The target is a phage tail assembly protein from Hyphomicrobiales, or possibly one domain of it: MTKFLDLDAVTAKAEFTVKLNGTEHKLKIASVETFIQNQKEIEKLSLAATAAEELEVVIGIIKRAFPTMPEKEIRGLNLIQLEAIKDFALSANGEKVEPAEGEAPAEGNG

The starting binder is an antibody Fv: VH: QITLKESGPTLVKPTQTLTLTCTVSGFDVSETANNWIRQPPGKALEWLGVIKWFGLRFYNAAFMSRLTITKDNSKNQVVLTMNNMDPVDTATYYCARFNDDERDSGLEYWGQGTLVTVSS VL: DIQMTQSPSSLSASVGDRVTITCKASQDVSSYFAWYQQKPGKAPKLLIYDASNLYTGVPDRFSGSGYGTDFTFTISSLQPEDIATYFCQQANKSHLTFGQGTKLEIK

The two are predicted to dock like this:
């Protein structure tokens, strides 16, 4: 008996969206190619690498996790915003992280 | 004065999950890479993994499937979680840091270590 | 994965002797290499970093040399307080590997 798997019907169970500068950006689950690219970038880091060298790799991972977000806007994040988004970008690459609840309430809490 | 201190000592039963906390003083945990290393009694040091400045993690392949390292910046702590403990995991566990300021290849600061015993 | 093979595994020498310990990496690690001293019940102490640089406060009888795959650690004149286990370590890539250690004893 031949079993059938329709890969086109396999979808992510949950969608995740980040809002930045009035624009919503959807999290993209890493393809095999994206995962390989991310791992190659991570493996280039020395254990003694500086924070700046690590940050460049993290920016690349965020860019590939949110492909609609312009790089200049990623580089414009403050460190609090960076902390909030990086855990989701790393989880989309299969990192073992506990996602932060990094989003402020959507309405009226000023 | 820079110090690192591991929680414990800890007694864990086989199959249980180990959680160790490294509390750091004299610098901000967000400003350096933080490593976990272990040493079984009478044996060599084994590197377990590292969490770097912005949260990238590198793990020893032998432990990768059951190992998680996290930071808690608000408590100035680094946390090791290791699932499915076995008696062979009995060891002294250390946290340690690189000196990132000079691209030093050595672990400059070490905690005093904490004994983890895994037995029935 | 980079393996570190340290020789000898144990060594006995007299006070004043020149002591030499070697470490061979299975792959090129450039100069991303360190040596540690560990006394019983204590955490390791960094002695040599970047293969040949003496860490602050370490006596100048200790030295390191090497590049690539072959590394040497030397104590020029052994002192009684140098009884310890000595470890080599590489950190060239995203992985850190220790040698198995050399136990040094006084005759």

The site comprises an exposed target loop, Leu45 to Thr50, and neighbouring helices where Glu54 lies among hydrophobic residues. Initially, heavy-chain CDR-H2 rests against the helices, while both antibody chains meet target Leu47 in the loop. Numbering is sequential along each chain. All structures and binding outcomes here come from structure prediction, not measurement. Each design modifies the best so far, called the incumbent.

## Design 1

Heavy-chain Phe54Tyr and Leu56Arg, with light-chain His95Ile, are expected to hurt. In the incumbent, both heavy-chain positions, in CDR-H2, cover hydrophobic surface around target Val58, while the CDR-L3 histidine only grazes target Leu47. The variant cannot be placed reliably, but a hydroxyl and a charge plausibly suit that surface poorly.

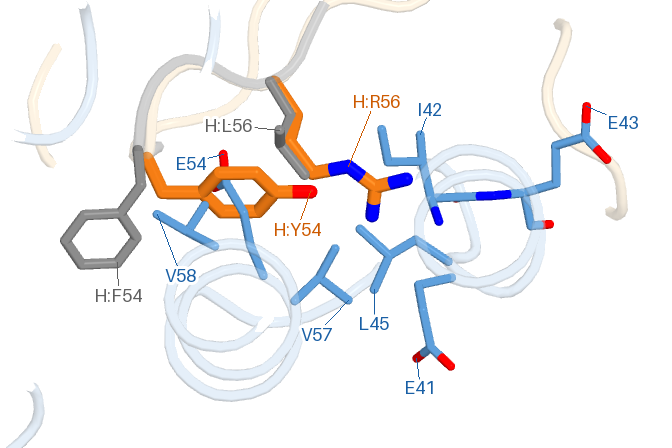
Heavy-chain Phe54Tyr and Leu56Arg overlaid on the earlier pose, with old side chains gray, new ones orange, and target residues including Ile42, Glu54 and Val58 blue. In every panel, a dashed line is a polar contact in that particular model; the discussion ignores those that don't recur across predictions.

## Design 2

The calculation strongly disfavors heavy-chain Phe54Asn, Phe98Leu and Asp100Gln. No dependable pose emerges. Asparagine probably cannot replace the ring against target Leu55, Val58 and Leu82, though altering CDR-H3 Phe98, which leans on target Leu47, may also matter.

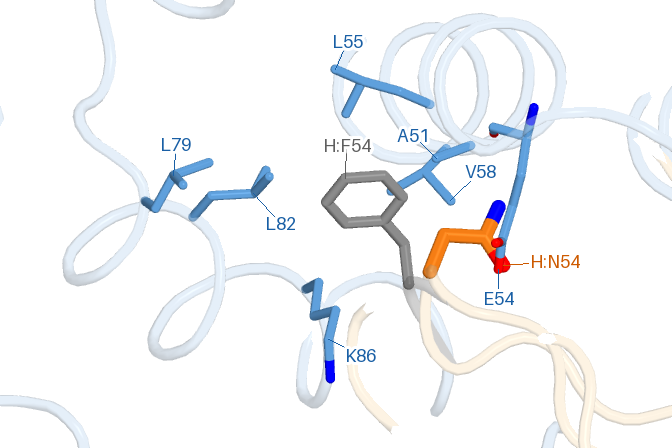
Heavy-chain Phe54Asn overlaid on the earlier pose, near target Leu55, Val58 and Leu82.

## Design 3

Heavy-chain Lys52Met and Arg57Lys are predicted to be neutral, so the incumbent stays. These CDR-H2 changes remove the hydrogen bond from Lys52 to the target Leu47 backbone and the arginine's faint contacts. The pose shifts, and heavy-chain Trp53 gains target Ala49 and Thr50, perhaps in compensation.

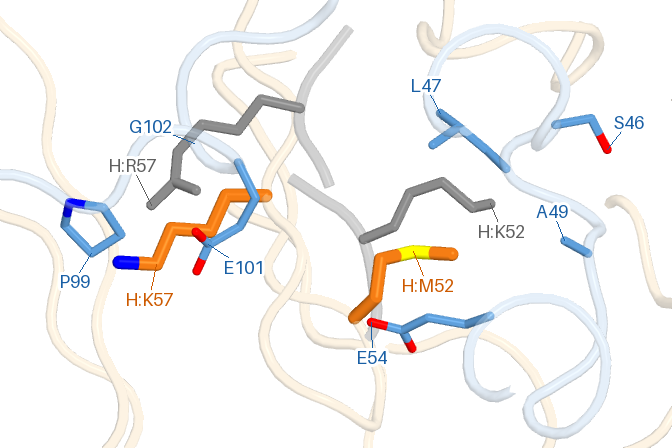
Heavy-chain Lys52Met and Arg57Lys, with target Ser46, Leu47 and Glu54.

## Design 4

Heavy-chain Phe54Tyr, Arg57Pro and Phe58Tyr underperform badly in silico. The incumbent's Phe58 lies against target Ile42, Leu45 and Leu47, so both new hydroxyls would face largely nonpolar surroundings. Proline might also distort CDR-H2. Without a reliable pose, both ideas remain conjecture.

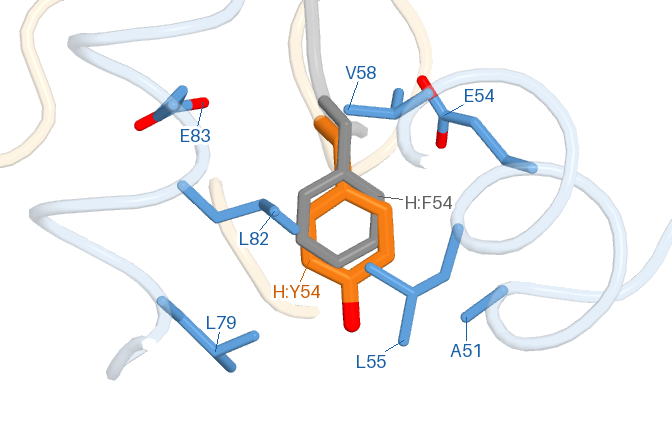
Heavy-chain Phe54Tyr beside target Leu55, Val58 and Leu82.

## Design 5

Heavy-chain Asp104Asn and light-chain Lys93Gly are predicted to be beneficial, and both are carried forward. The CDR-H3 change loses a marginal contact with target Ala48, while the CDR-L3 glycine keeps the backbone hydrogen bond to target Leu47 in a shifted pose. These contacts do not explain the gain.

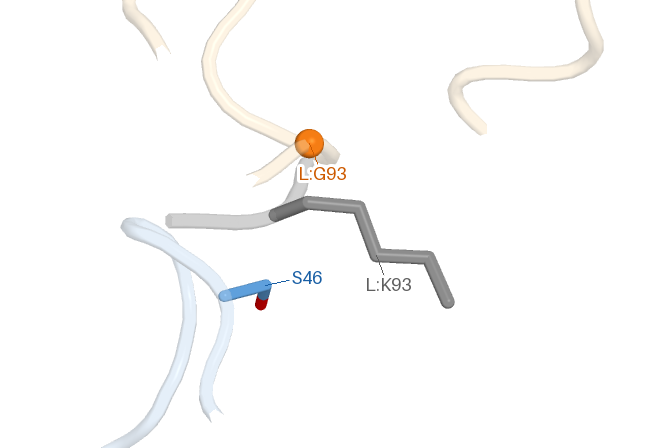
Light-chain Lys93Gly near target Ser46, with the old binder overlaid on the new pose.

## Design 6

Heavy-chain Phe54Val and Phe58Ser, with light-chain Gly93Tyr, are expected to hurt greatly. The incumbent's two rings cover target Leu45, Leu55, Leu79 and Leu82. The variant's placement is uncertain, but valine and serine are probably too short to fill the same space.

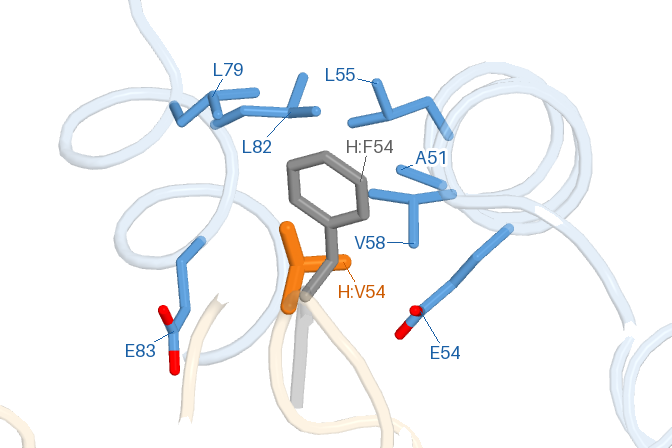
Heavy-chain Phe54Val among target Leu55, Leu79 and Leu82.

## Design 7

Heavy-chain Phe54Asn and Glu102Asp are predicted to be strongly deleterious. The model finds no convincing pose. Because Glu102 in CDR-H3 only brushes target Thr50 and aspartate preserves its charge, losing the hydrophobic ring is the likelier cause.

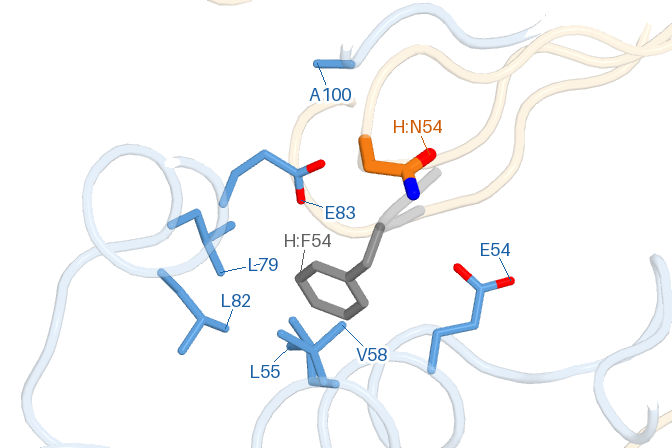
Heavy-chain Phe54Asn near target Glu54, Leu55 and Leu79.

## Design 8

The calculation disfavors heavy-chain Phe54Leu and Phe58Ile. In a shifted pose, the leucine keeps target Glu54 and Leu55 and gains Val58, but loses Ala51, Leu79, Leu82 and the backbone hydrogen bond to Lys86. The isoleucine scarcely reaches target Leu45. Hydrophobicity alone seems insufficient without the reach and shape to match.

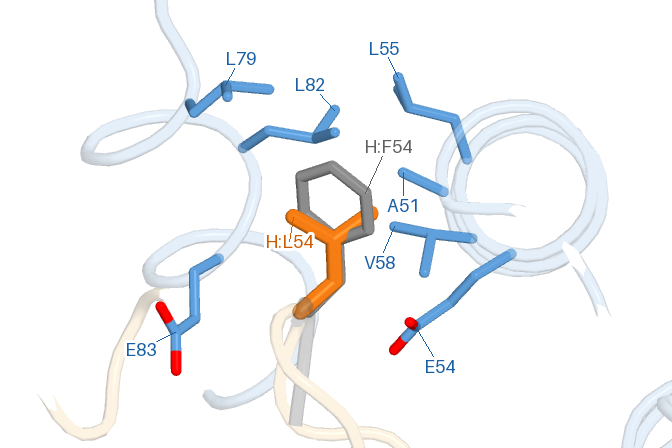
Heavy-chain Phe54Leu, with target Leu55, Val58 and Leu79.

## Design 9

Heavy-chain Ser30Ile and Lys52Met, with light-chain Ser94Lys, outperform the incumbent in silico and are kept. In CDR-H1, isoleucine meets target Leu79, where serine had no stable contact. The CDR-L3 lysine replaces glancing contacts with hydrogen bonds to the backbone of target Glu43 and Leu45. The methionine retains contact with target Glu54, and heavy-chain Trp53 broadens its footprint. New nonpolar contact and hydrogen bonding may both contribute.

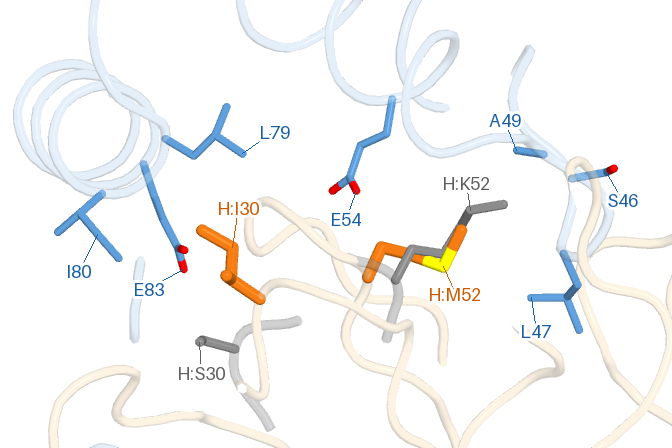
Heavy-chain Lys52Met and Ser30Ile, with target Leu47, Glu54 and Leu79.

## Design 10

Heavy-chain Phe54Met and Leu56Phe are expected to help, and join the incumbent. As the pose shifts, methionine keeps the backbone hydrogen bonds to target Glu54 and Lys86 and trades Ala51 for Val58 and Glu83. The new phenylalanine holds target Ile42 and Val58, loses Val57, and adds Leu45 and Val97. A flexible side chain beside a broader ring may fit these helices more closely.

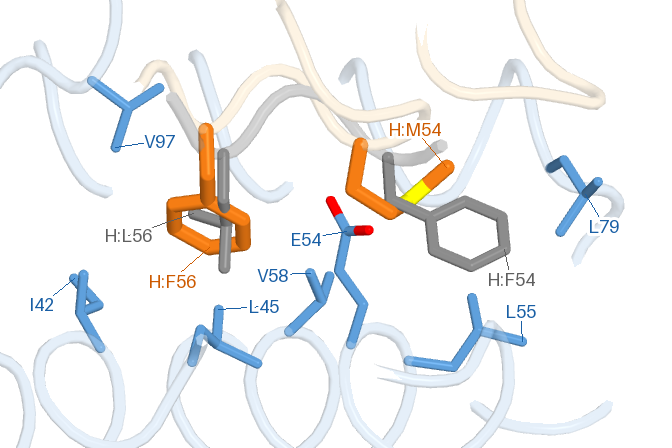
Heavy-chain Phe54Met and Leu56Phe among target Ile42, Leu45, Val58 and Leu79.

## Design 11

Heavy-chain Glu102Leu and Arg103Asp, with light-chain Gly93His, are predicted to be deleterious. The CDR-H3 arginine forms a salt bridge with target Glu53 and a hydrogen bond to the Ala48 backbone, whereas neither new heavy-chain residue holds a contact. Histidine preserves the backbone bond to target Leu47. Reversing the charge near target Glu53 is one plausible cost.

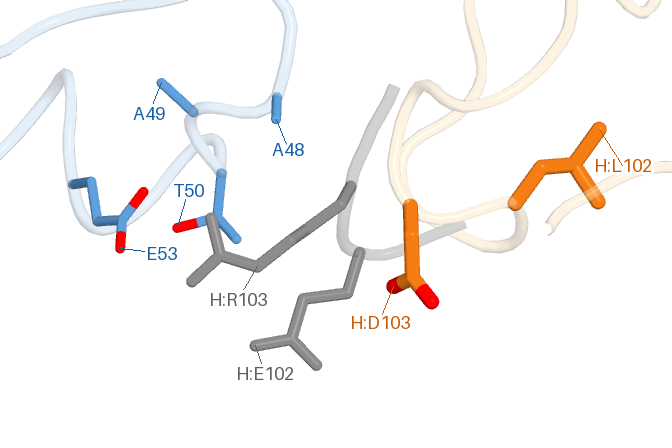
Heavy-chain Arg103Asp and Glu102Leu near target Ala48, Thr50 and Glu53.

## Design 12

The calculation favors heavy-chain Trp53Gly and Phe58Met, and both are retained. Glycine gives up the tryptophan's broad helix contact, while methionine keeps target Leu45, Ser46 and Leu47. Heavy-chain Trp47 and Phe98 now close on target Leu47, and heavy-chain Met52 on target Glu54, although heavy-chain Arg103 loses its salt bridge and loop contacts. Removing bulk may let the antibody settle around the loop.

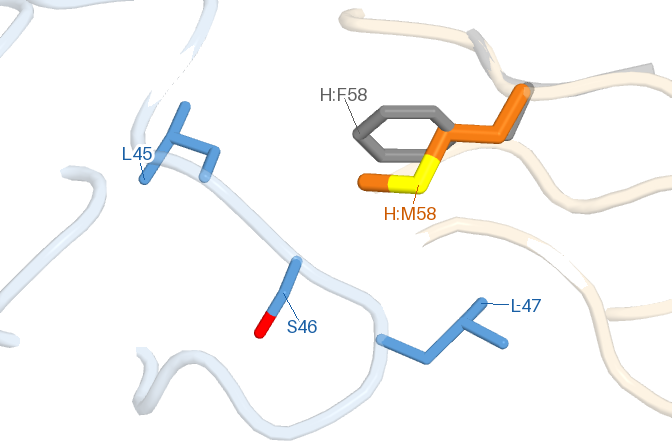
Heavy-chain Phe58Met beside target Leu45, Ser46 and Leu47.

## Design 13

Heavy-chain Ile30Met and Met54Tyr underperform severely in silico. Position 30 keeps its partners, but the tyrosine loses target Glu83, and heavy-chain Asn73 loses target Ile80. A rigid, hydroxyl-bearing ring may fit poorly, though such modest contact losses hardly explain so large a drop.

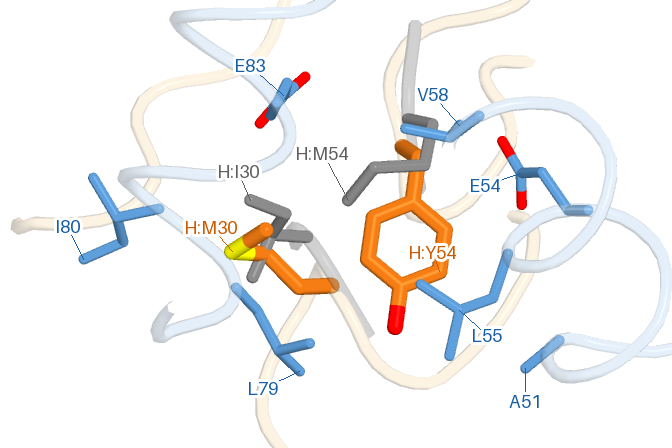
Heavy-chain Met54Tyr and Ile30Met, with target Leu79, Ile80 and Glu83.

## Design 14

Heavy-chain Glu31Asp and Val50Ile are expected to make little difference and are not kept. Either acid in CDR-H1 only skims target Ala51 and Leu79, and either branched side chain in CDR-H2 rests on target Leu47. Chemistry and contacts are both largely preserved.

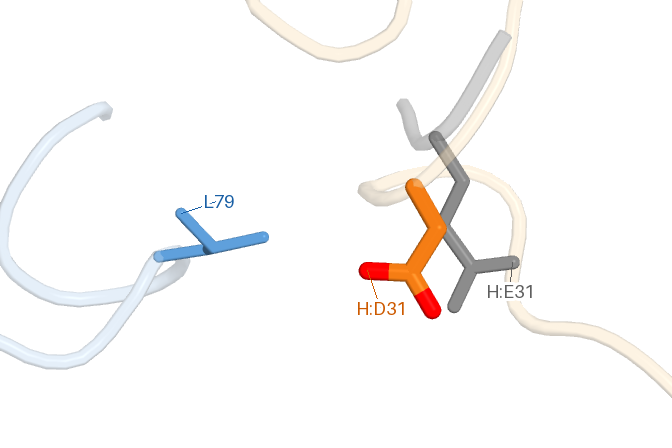
Heavy-chain Glu31Asp near target Leu79.

## Design 15

Heavy-chain Met54Asn and Phe56Tyr, with light-chain Ala91Trp, are strongly disfavored by the calculation. No trustworthy pose results. The heavy-chain changes add polarity where the incumbent covers target Ile42, Leu55 and Val58, and tryptophan may crowd target Leu47, which the small CDR-L3 alanine already touches.

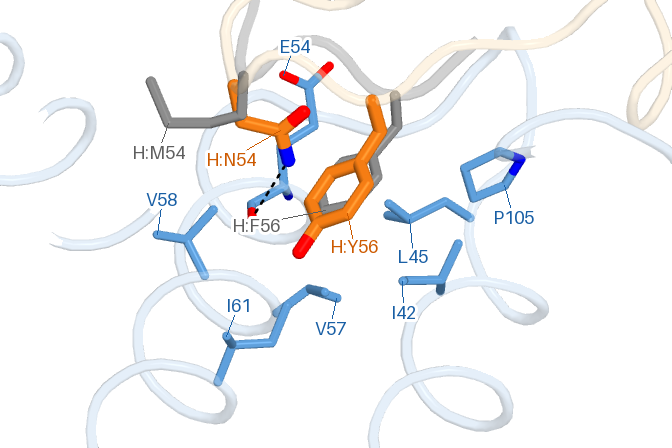
Heavy-chain Met54Asn and Phe56Tyr, with target Ile42, Glu54 and Val58.

## Design 16

Heavy-chain Gly53Arg and light-chain Leu96Lys are predicted to be neutral, leaving the incumbent in place. Unlike glycine, arginine lies against target Ala51 and forms a salt bridge with target Glu54. The lysine, like the leucine before it, only grazes target Leu47. The cost of partly burying charges may offset the added contacts.

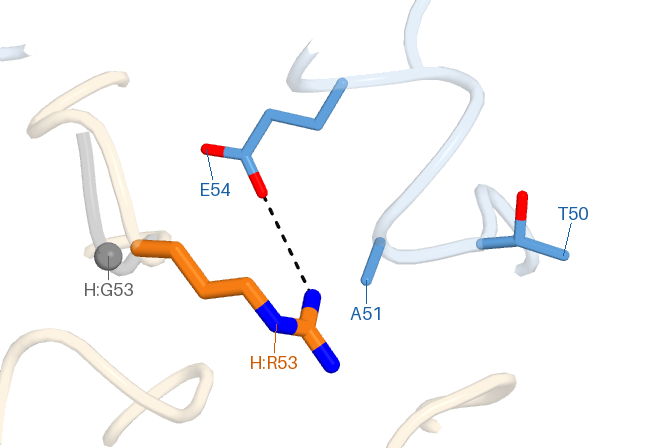
Heavy-chain Gly53Arg near target Thr50, Ala51 and Glu54, with the old binder overlaid on the new pose.

## Design 17

Heavy-chain Phe56Asn and light-chain Ala91Phe are expected to hurt. Asparagine keeps only faint contact with target Ile42, Leu45 and Glu54 and loses Val58 and Lys86. The light-chain ring adds target Ala48, and the shifted pose restores the salt bridge to target Glu53, but these apparently cannot replace the lost hydrophobic cover.

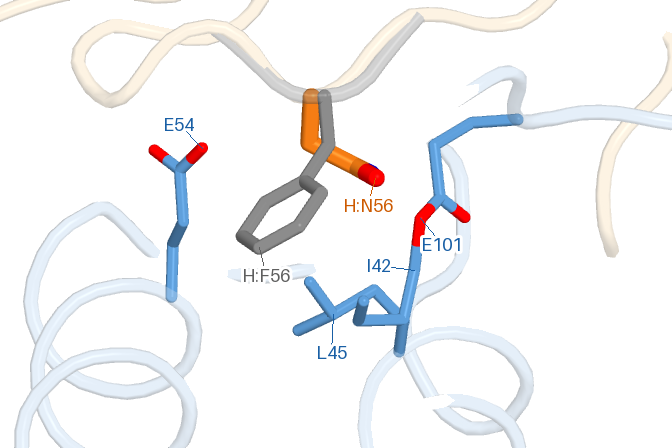
Heavy-chain Phe56Asn near target Ile42, Leu45 and Glu54, with the old binder overlaid on the new pose.

## Design 18

The calculation strongly disfavors heavy-chain Gly55His and Met58Trp. Histidine adds only glancing contacts. The new tryptophan keeps target Leu45 and Ser46, but both it and heavy-chain Trp47 lose target Leu47. Extra bulk in CDR-H2 may spoil the fit around that leucine.

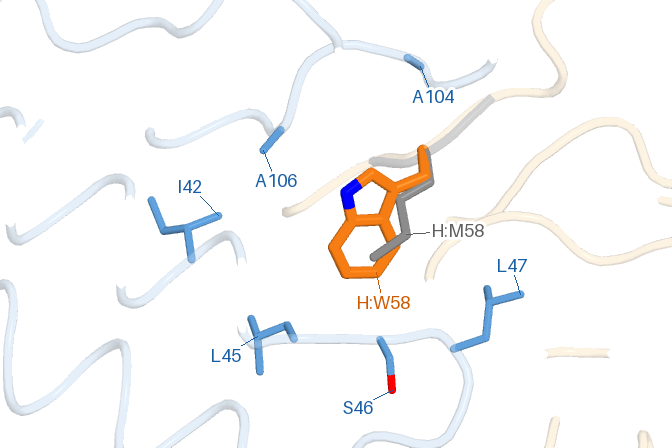
Heavy-chain Met58Trp near target Leu45, Ser46 and Leu47, with the old binder overlaid on the new pose.

## The resulting binder

The best overall is design 12, predicted to bind far better than the start: VH: QITLKESGPTLVKPTQTLTLTCTVSGFDVIETANNWIRQPPGKALEWLGVIMGMGFRMYNAAFMSRLTITKDNSKNQVVLTMNNMDPVDTATYYCARFNDDERNSGLEYWGQGTLVTVSS VL: DIQMTQSPSSLSASVGDRVTITCKASQDVSSYFAWYQQKPGKAPKLLIYDASNLYTGVPDRFSGSGYGTDFTFTISSLQPEDIATYFCQQANGKHLTFGQGTKLEIK

It carries heavy-chain Ser30Ile, Lys52Met, Trp53Gly, Phe54Met, Leu56Phe, Phe58Met and Asp104Asn, plus light-chain Lys93Gly and Ser94Lys. Its interface is modelled with confidence.

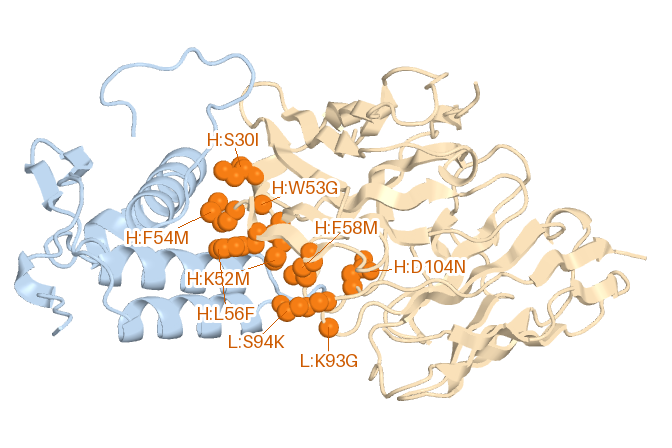
The final complex, with the target pale blue, the binder pale orange, and side chains that differ from the start as orange spheres.

## What this target wants

Every design combines changes, so preferences at single positions are inferences. On the helices, the predictions favor nonpolar heavy-chain side chains with enough reach: Met54 against target Leu55, Val58 and Leu79, Phe56 against target Ile42 and Val58, and Ile30 against target Leu79 and Ile80. Polar contacts accompany them, from the heavy-chain Met54 backbone to target Glu54 and Lys86, and from heavy-chain framework Lys71 and Asn73 to target Glu83.

At the loop, they favor enclosing target Leu47 with heavy-chain Trp47, Val50, Met58 and Phe98 and the small light-chain Ala91. The target backbone there forms hydrogen bonds with the light-chain Gly93 backbone and the long donor side chain of light-chain Lys94.

The calculation disfavors designs with polar or hydroxyl-bearing side chains at heavy-chain 54, 56 or 58, shorter branched ones at 54 and 58, or added bulk at heavy-chain 55 and 58 or light-chain 91 and 93. Heavy-chain 31, 50 and 53 appear more tolerant, and an extra salt bridge is no guarantee of better predicted binding.